# A minibinder for U6 snRNA-associated Sm-like protein LSm5

The target is LSm5: MAANVTTNPSQLLPLELVDKCIGSRIHIVMKSDKEIVGTLLGFDDFVNMVLEDVTEFEITPEGRRITKLDQILLNGNNITMLVPGGEGPEV

The starting binder is: SLEEELERRMRIIKRKIRRAIEIIEELGVPLMNMMLVLDPGYIEIKRNPADGSPEEVVRIYEEEASPLFLELINLFREIIRMMREYRRLRRQQ

Modelled complex:
């Protein structure tokens, strides 16, 4: 199971590594067909994350939809995978 | 030390994020698959149901927001300000 970042207890180290990415671009793969890239401002112990300068990518039957968002608070239950420094899917 | 100050600031930020989540729960908004978006003049709550149902979006304008929504908006703004200052301080190393 790779829900939050990697939710296996033996893999809590990814959260410590993500803490070092505060202030940097991060790519989030969500459980839905969405991915987001944004500047990670911080997160709490339950992986509720605050990001700014966010680009949201959604794959729809009609193609890829790209949405810009200023600031977001994302509940960690949405997250399948985190990629530090990622630029998201092909731009 | 700078490291101790950064740790103190991050603990405060994390507590404020937790408070924001508590407010969202008090407003009756399910946290599952939830994203909260702050825009000038309003806040959006977006939910993507796991069963493939369409995205749900509720927009609440600041001038029409209940006191609890106003607290959430102001808290979110404060979190952003504190996180930006944290970043500036950390870069002084």

All structures and binding outcomes here are computed predictions, not measurements.

## The second helix and the paired strand

The first mutant, p.Met83Leu, alters a residue in the binder's second helix that rests on target Leu41, Gly42 and Val50. The result is a large predicted gain, and this becomes the working design. Leucine keeps the contacts with target Leu41 and Val50, and its shorter, branched side chain probably fits this hydrophobic patch better than flexible methionine.

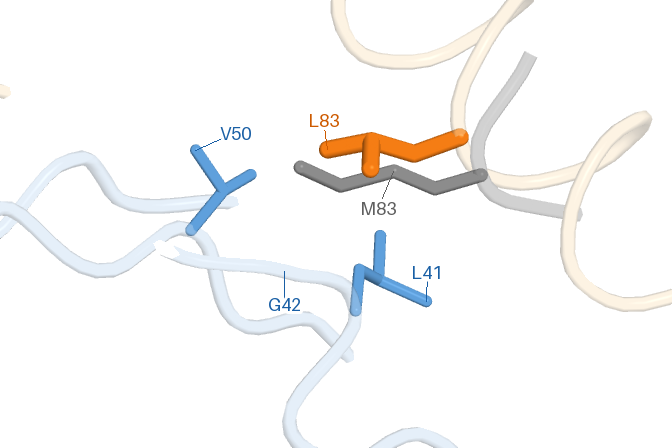
The p.Met83Leu site, with the old side chain gray, the new one orange, and target Leu41, Gly42 and Val50 blue. The close-ups each come from a single predicted structure, whose polar contacts are dashed; the text goes by what most predictions agree on, which may be fewer bonds.

In the binder's first strand, p.Leu36Met changes a residue that pairs backbones with target Leu73 and packs against it. The predicted effect is negative. Methionine preserves both interactions, so the contacts do not explain the loss.

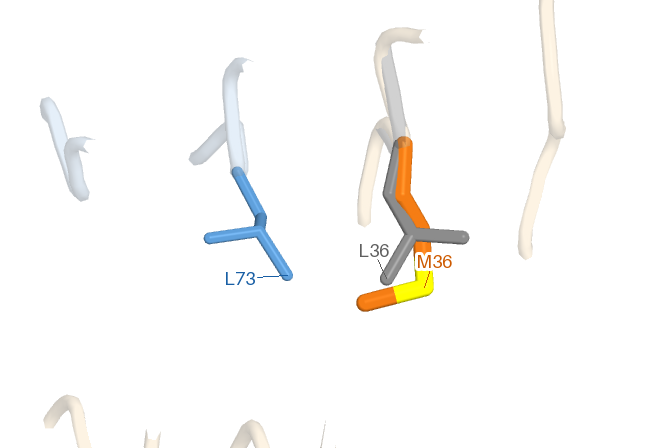
The p.Leu36Met mutation beside target Leu73.

Next door, p.Met35Arg replaces a side chain lying against target Ile72 and Leu74. This is expected to hurt. Arginine still touches target Ile72 and forms a salt bridge with target Glu56, but the ion pair apparently cannot repay the lost hydrophobic contact with Leu74.

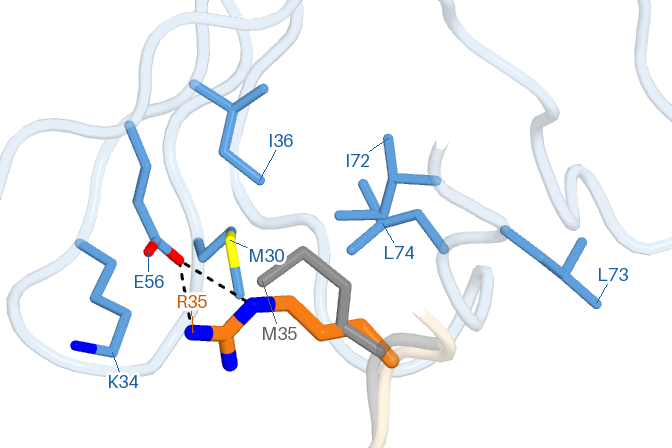
The p.Met35Arg mutation among target Glu56, Ile72 and Leu74.

One mutant combines p.Leu31Ala, p.Glu55Pro and p.Leu83Thr. In the binder's loops, Leu31 grazes target Asn75 and Glu55 pairs with target Lys34, while binder Leu83 covers target Leu41 and Val50. A large predicted loss follows, and the binder cannot be placed reliably. Small, polar threonine may suit the hydrophobic patch poorly, but the mutations cannot be judged separately.

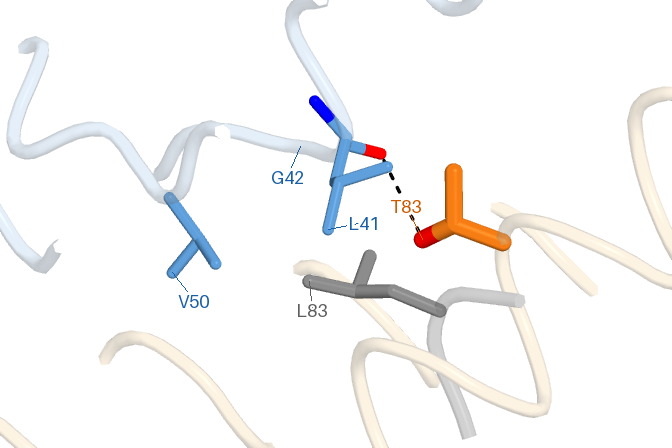
The p.Leu83Thr site with target Leu41, Gly42 and Val50.

Back on the strand, p.Val37Pro replaces a valine touching target Leu69 and Ile72. The predicted effect is negative. Proline finds no lasting contact, and binder Met34 loses its hydrogen bonds to target Asn75 and Asn78. With its constrained ring and missing amide hydrogen, proline plausibly distorts the strand.

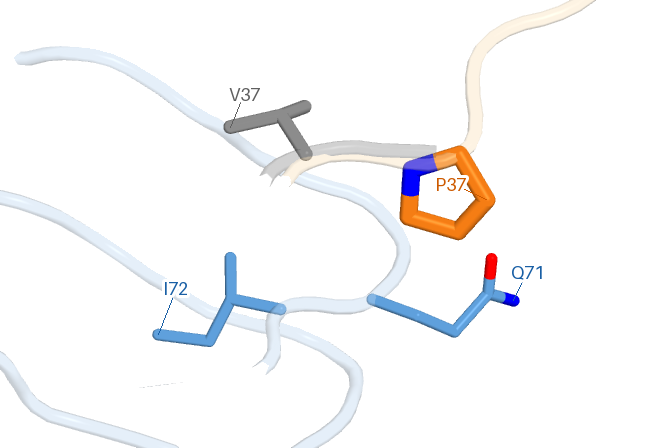
The p.Val37Pro site near target Gln71 and Ile72, with the old binder laid onto the new pose.

## The helices and neighbouring loops

The mutations p.Ile21Val, p.Met32Glu and p.Glu55Ala come together. Binder Ile21, in the first helix, touches target Asn48, while the loop residues Met32 and Glu55 meet target Asn77 and Lys34, respectively. Predicted binding is about the same, and the working design stands. Valine keeps its contact, glutamate only brushes target Asn77, and alanine gives up a salt bridge that seems dispensable in this combination.

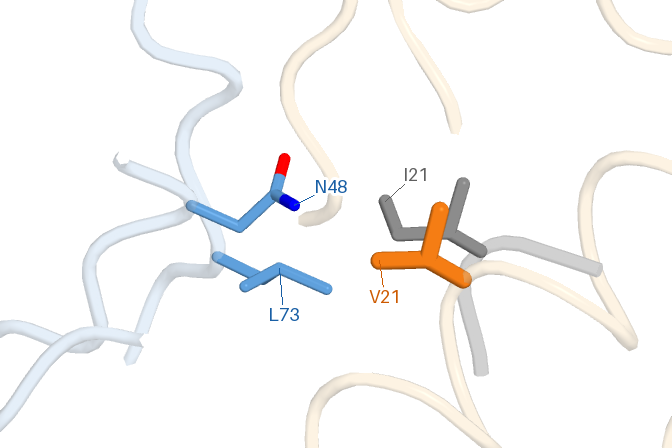
The p.Ile21Val mutation beside target Asn48 and Leu73.

With p.Leu83Trp, an aromatic side chain replaces the leucine on target Leu41 and Val50. It is expected to hurt greatly. Tryptophan retains only the Leu41 contact, suggesting that its rings are too bulky to settle here and that shape matters alongside hydrophobicity.

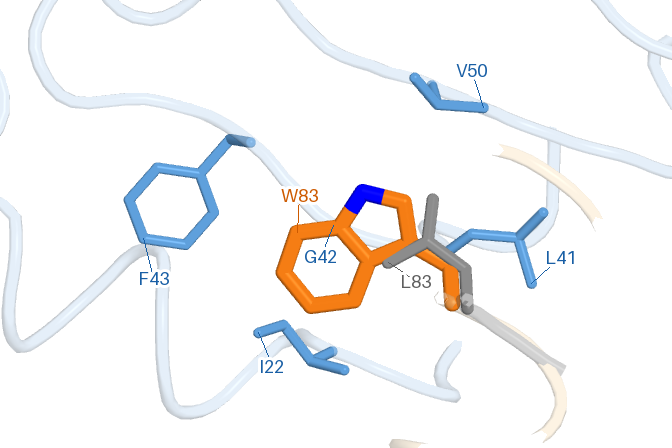
The p.Leu83Trp mutation among target Leu41, Gly42 and Val50.

In the first helix, p.Arg18Lys exchanges an arginine that leans on target Phe46. The predicted effect is neutral, and arginine stays. Lysine has no steady partner, so the original contact probably contributes little.

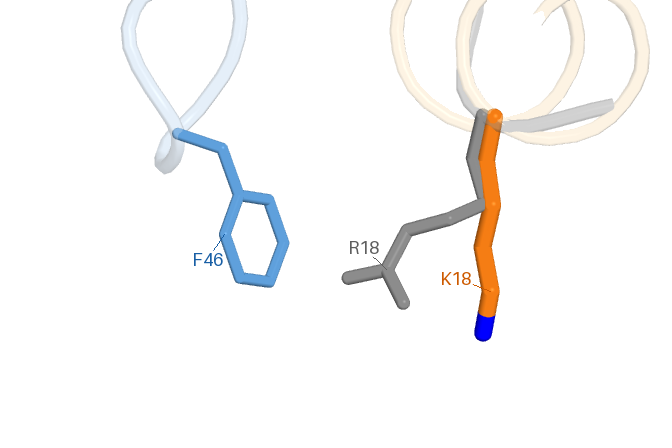
The p.Arg18Lys site with target Phe46.

The second-helix mutation p.Arg87Ile removes an arginine that touches target Gly23, hydrogen-bonds to its backbone and forms a salt bridge with target Glu52. A predicted gain brings it into the working design. Isoleucine lies against target Ile22, Gly23 and Leu41, likely extending the hydrophobic surface of binder Leu83 by a helical turn. Binder Arg90 also gains a hydrogen bond to the backbone of target Asp19.

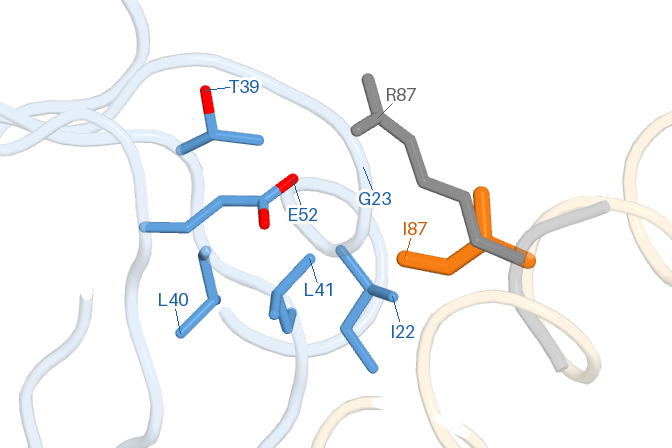
The p.Arg87Ile mutation among target Ile22, Gly23, Leu41 and Glu52.

Next, p.Ile21Leu, p.Met32Glu and p.Ala50Glu alter a helix residue and two loop residues that touch target Asn48, Asn77 and Lys31, respectively. The predicted effect is positive, and all three are carried forward. Binder Leu21 and Glu32 make only glancing contacts, whereas binder Glu50 forms a salt bridge with target Lys31. That pairing is a plausible cause, although no mutant isolates it.

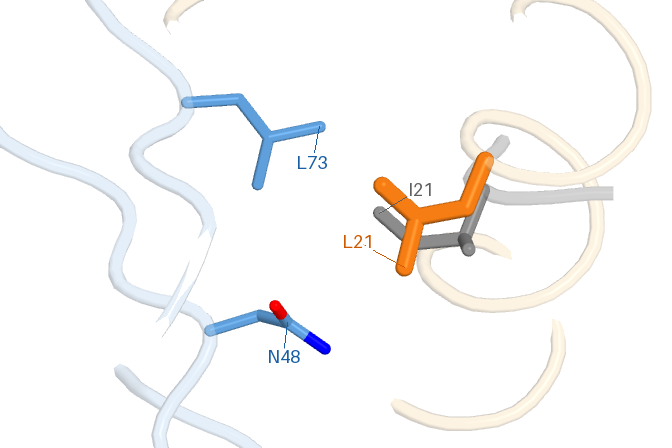
The p.Ile21Leu mutation beside target Asn48 and Leu73.

## The strands and the polar rim

Another mutant carries p.Asn33Val, p.Leu38Arg and p.Pro54Glu. Binder Asn33, just before the first strand, has a backbone hydrogen bond to target Asn77; binder Leu38 pairs backbones with target Gln71; and the binder's loop residue Pro54 has no steady partner. The combination gives a predicted loss. The binder shifts, its Val33 meets target Ile72, and neither new charged residue engages. Backbone bonds from binder positions 34 and 38 disappear, pointing to disrupted strand pairing as the likely cost.

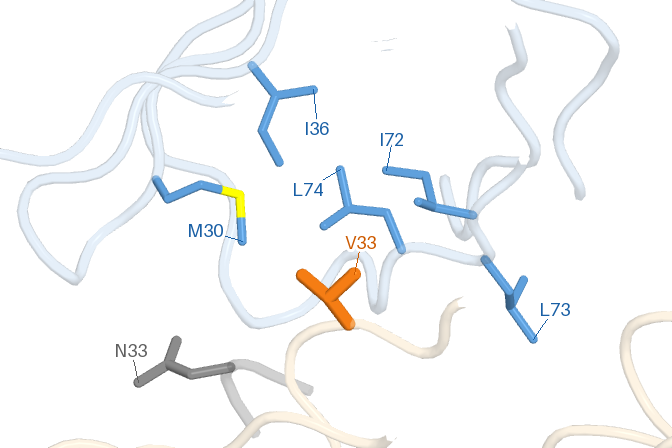
The p.Asn33Val site near target Ile72, Leu73 and Leu74, with the old binder laid onto the new pose.

The set p.Asp39Phe, p.Lys46Tyr and p.Asn48His spans both strands and a loop. Binder Asp39 hydrogen-bonds to the backbone of target Asp70, binder Lys46 pairs with target Glu56, and binder Asn48 touches target Ser32. Little change is predicted, and none is kept. Histidine holds its contact, while phenylalanine and tyrosine merely skim target Leu69 and Lys34. Relief of like-charge repulsion near target Asp70 and Lys34 may offset the lost polar bonds.

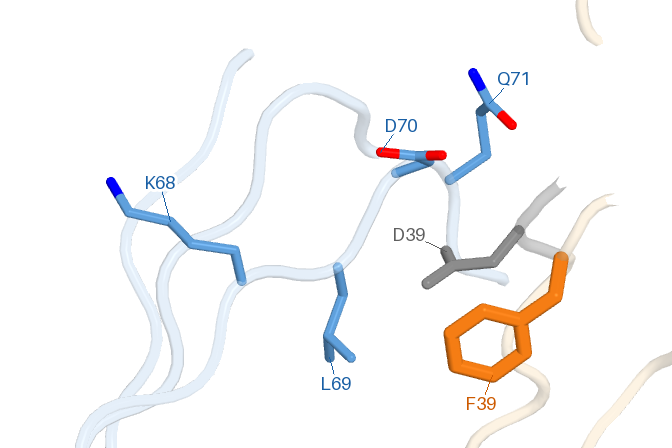
The p.Asp39Phe mutation beside target Leu69 and Asp70.

The loop mutation p.Glu32Ser shortens a side chain that scarcely reaches target Asn77. It is expected neither to help nor to hurt, so glutamate remains. Serine only grazes target Asn75 and Asn77, consistent with a peripheral position.

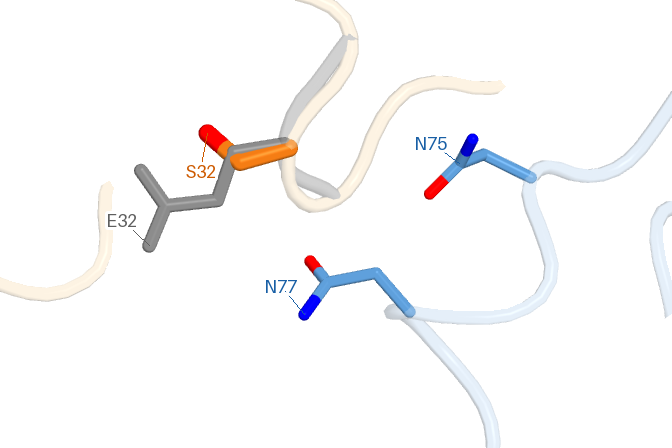
The p.Glu32Ser site with target Asn75 and Asn77.

Near the end of the second helix, p.Arg90Lys replaces an arginine that engages both the charge and the backbone of target Asp19. The predicted effect is neutral, and the working design is unchanged. Lysine loses the hydrogen bond but keeps the salt bridge, so a positive charge may suffice.

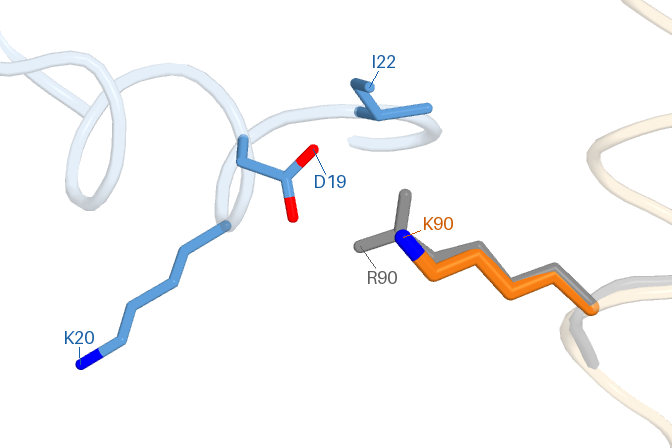
The p.Arg90Lys mutation near target Asp19, Lys20 and Ile22.

In p.Asn33His, the altered loop residue is the one with a backbone hydrogen bond to target Asn77. Predicted binding holds level, and asparagine is retained. Histidine also hydrogen-bonds to target Asn77, perhaps an even trade. Binder Glu50 loses its salt bridge to target Lys31, which cautions against treating that pair as essential.

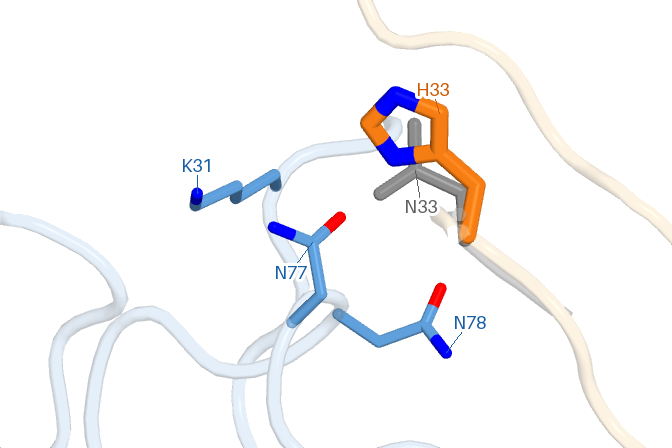
The p.Asn33His mutation among target Lys31, Asn77 and Asn78.

The mutations p.Glu32Ile, p.Val37Phe and p.Lys46Asn affect, in turn, a faint contact with target Asn77, packing against target Leu69 and a salt bridge to target Glu56. The predicted loss is large. The binder moves, bringing its Ile32 onto target Leu74 and leaving the other two new residues without stable partners. Binder Asn33 and Met34 lose their backbone hydrogen bonds. Bulky phenylalanine may dislodge the strand, though any of the three mutations could contribute.

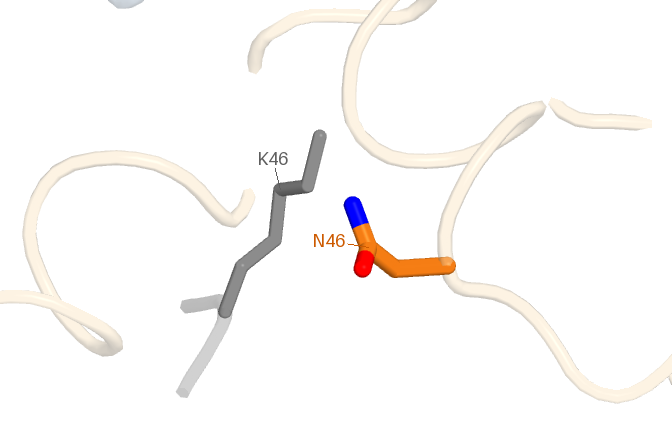
The p.Lys46Asn site, with the old binder laid onto the new pose and no target residue close enough to draw.

With p.Leu21Met, p.Asn33Met and p.Glu50Leu, the interactions at stake are light contacts with target Asn48 and Leu73, the backbone bond to target Asn77 and the salt bridge to target Lys31. There is no appreciable predicted change, and the set is not adopted. Binder Met21 nestles against target Asn48, Leu73 and Asn75, and binder Met33 keeps the backbone bond while touching target Lys31, Asn77 and Asn78. This added packing may balance the salt bridge that leucine cannot make.

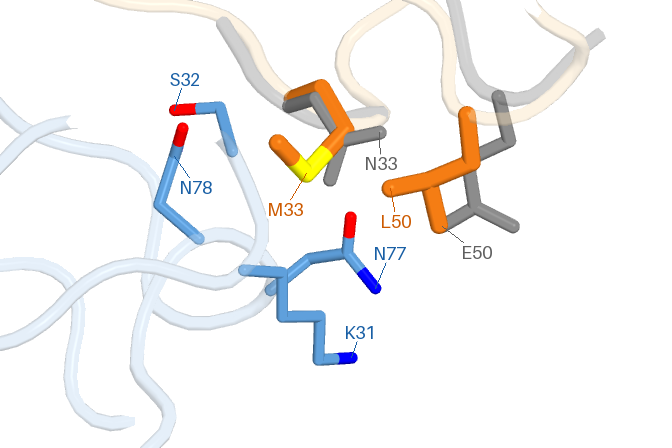
The p.Asn33Met and p.Glu50Leu mutations with target Lys31, Ser32, Asn77 and Asn78.

On the second helix, p.Arg84Asn removes a salt-bridge partner of target Glu52. The predicted effect is again neutral, and arginine stays. Asparagine hardly reaches target Leu41 and Glu52, suggesting that the ion pair adds little.

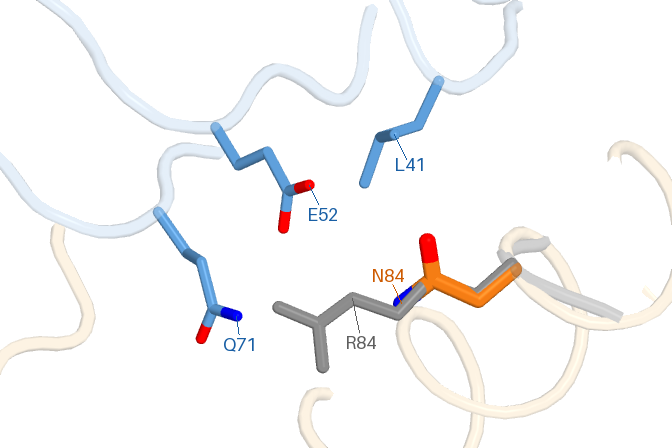
The p.Arg84Asn mutation near target Leu41, Glu52 and Gln71.

## The interface as a whole

The best design carries p.Ile21Leu, p.Met32Glu, p.Ala50Glu, p.Met83Leu and p.Arg87Ile, for a large predicted gain over the start.

Its sequence is: SLEEELERRMRIIKRKIRRALEIIEELGVPLENMMLVLDPGYIEIKRNPEDGSPEEVVRIYEEEASPLFLELINLFREIIRMLREYIRLRRQQ

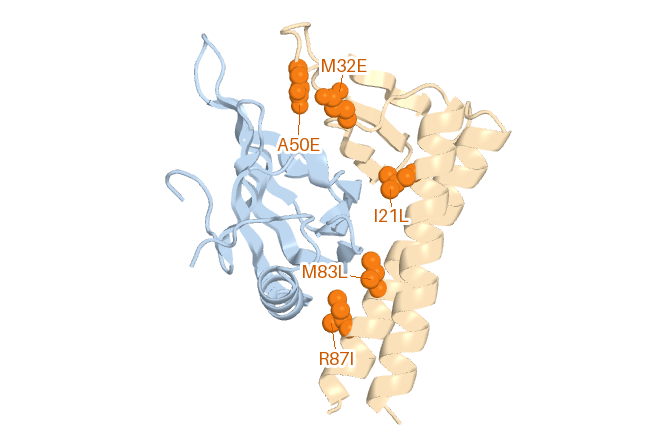
The final complex, with the target pale blue, the binder pale orange and side chains that differ from the start as orange spheres.

The predictions favor a binder strand whose residues 34, 36 and 38 pair with the backbone of target Asn75, Leu73 and Gln71. Along that strand, hydrophobic Met35, Leu36 and Val37 are each preferred to the alternatives tried.

They also favor a nonpolar face on the binder's second helix. Leucine at 83 covers target Leu41 and Val50, and isoleucine at 87 extends the contact to target Ile22. Binder Phe76 and Ile80 complete this face, although neither is varied.

The rim appears more forgiving. Binder Glu50 and Arg90 complement target Lys31 and Asp19, but single changes at binder positions 18, 32, 33, 84 and 90 leave predicted binding much the same. The things to avoid in the binder are arginine at 35, methionine at 36, proline at 37, a side chain as large as tryptophan at 83, and combinations that pull the strand away from its backbone partners.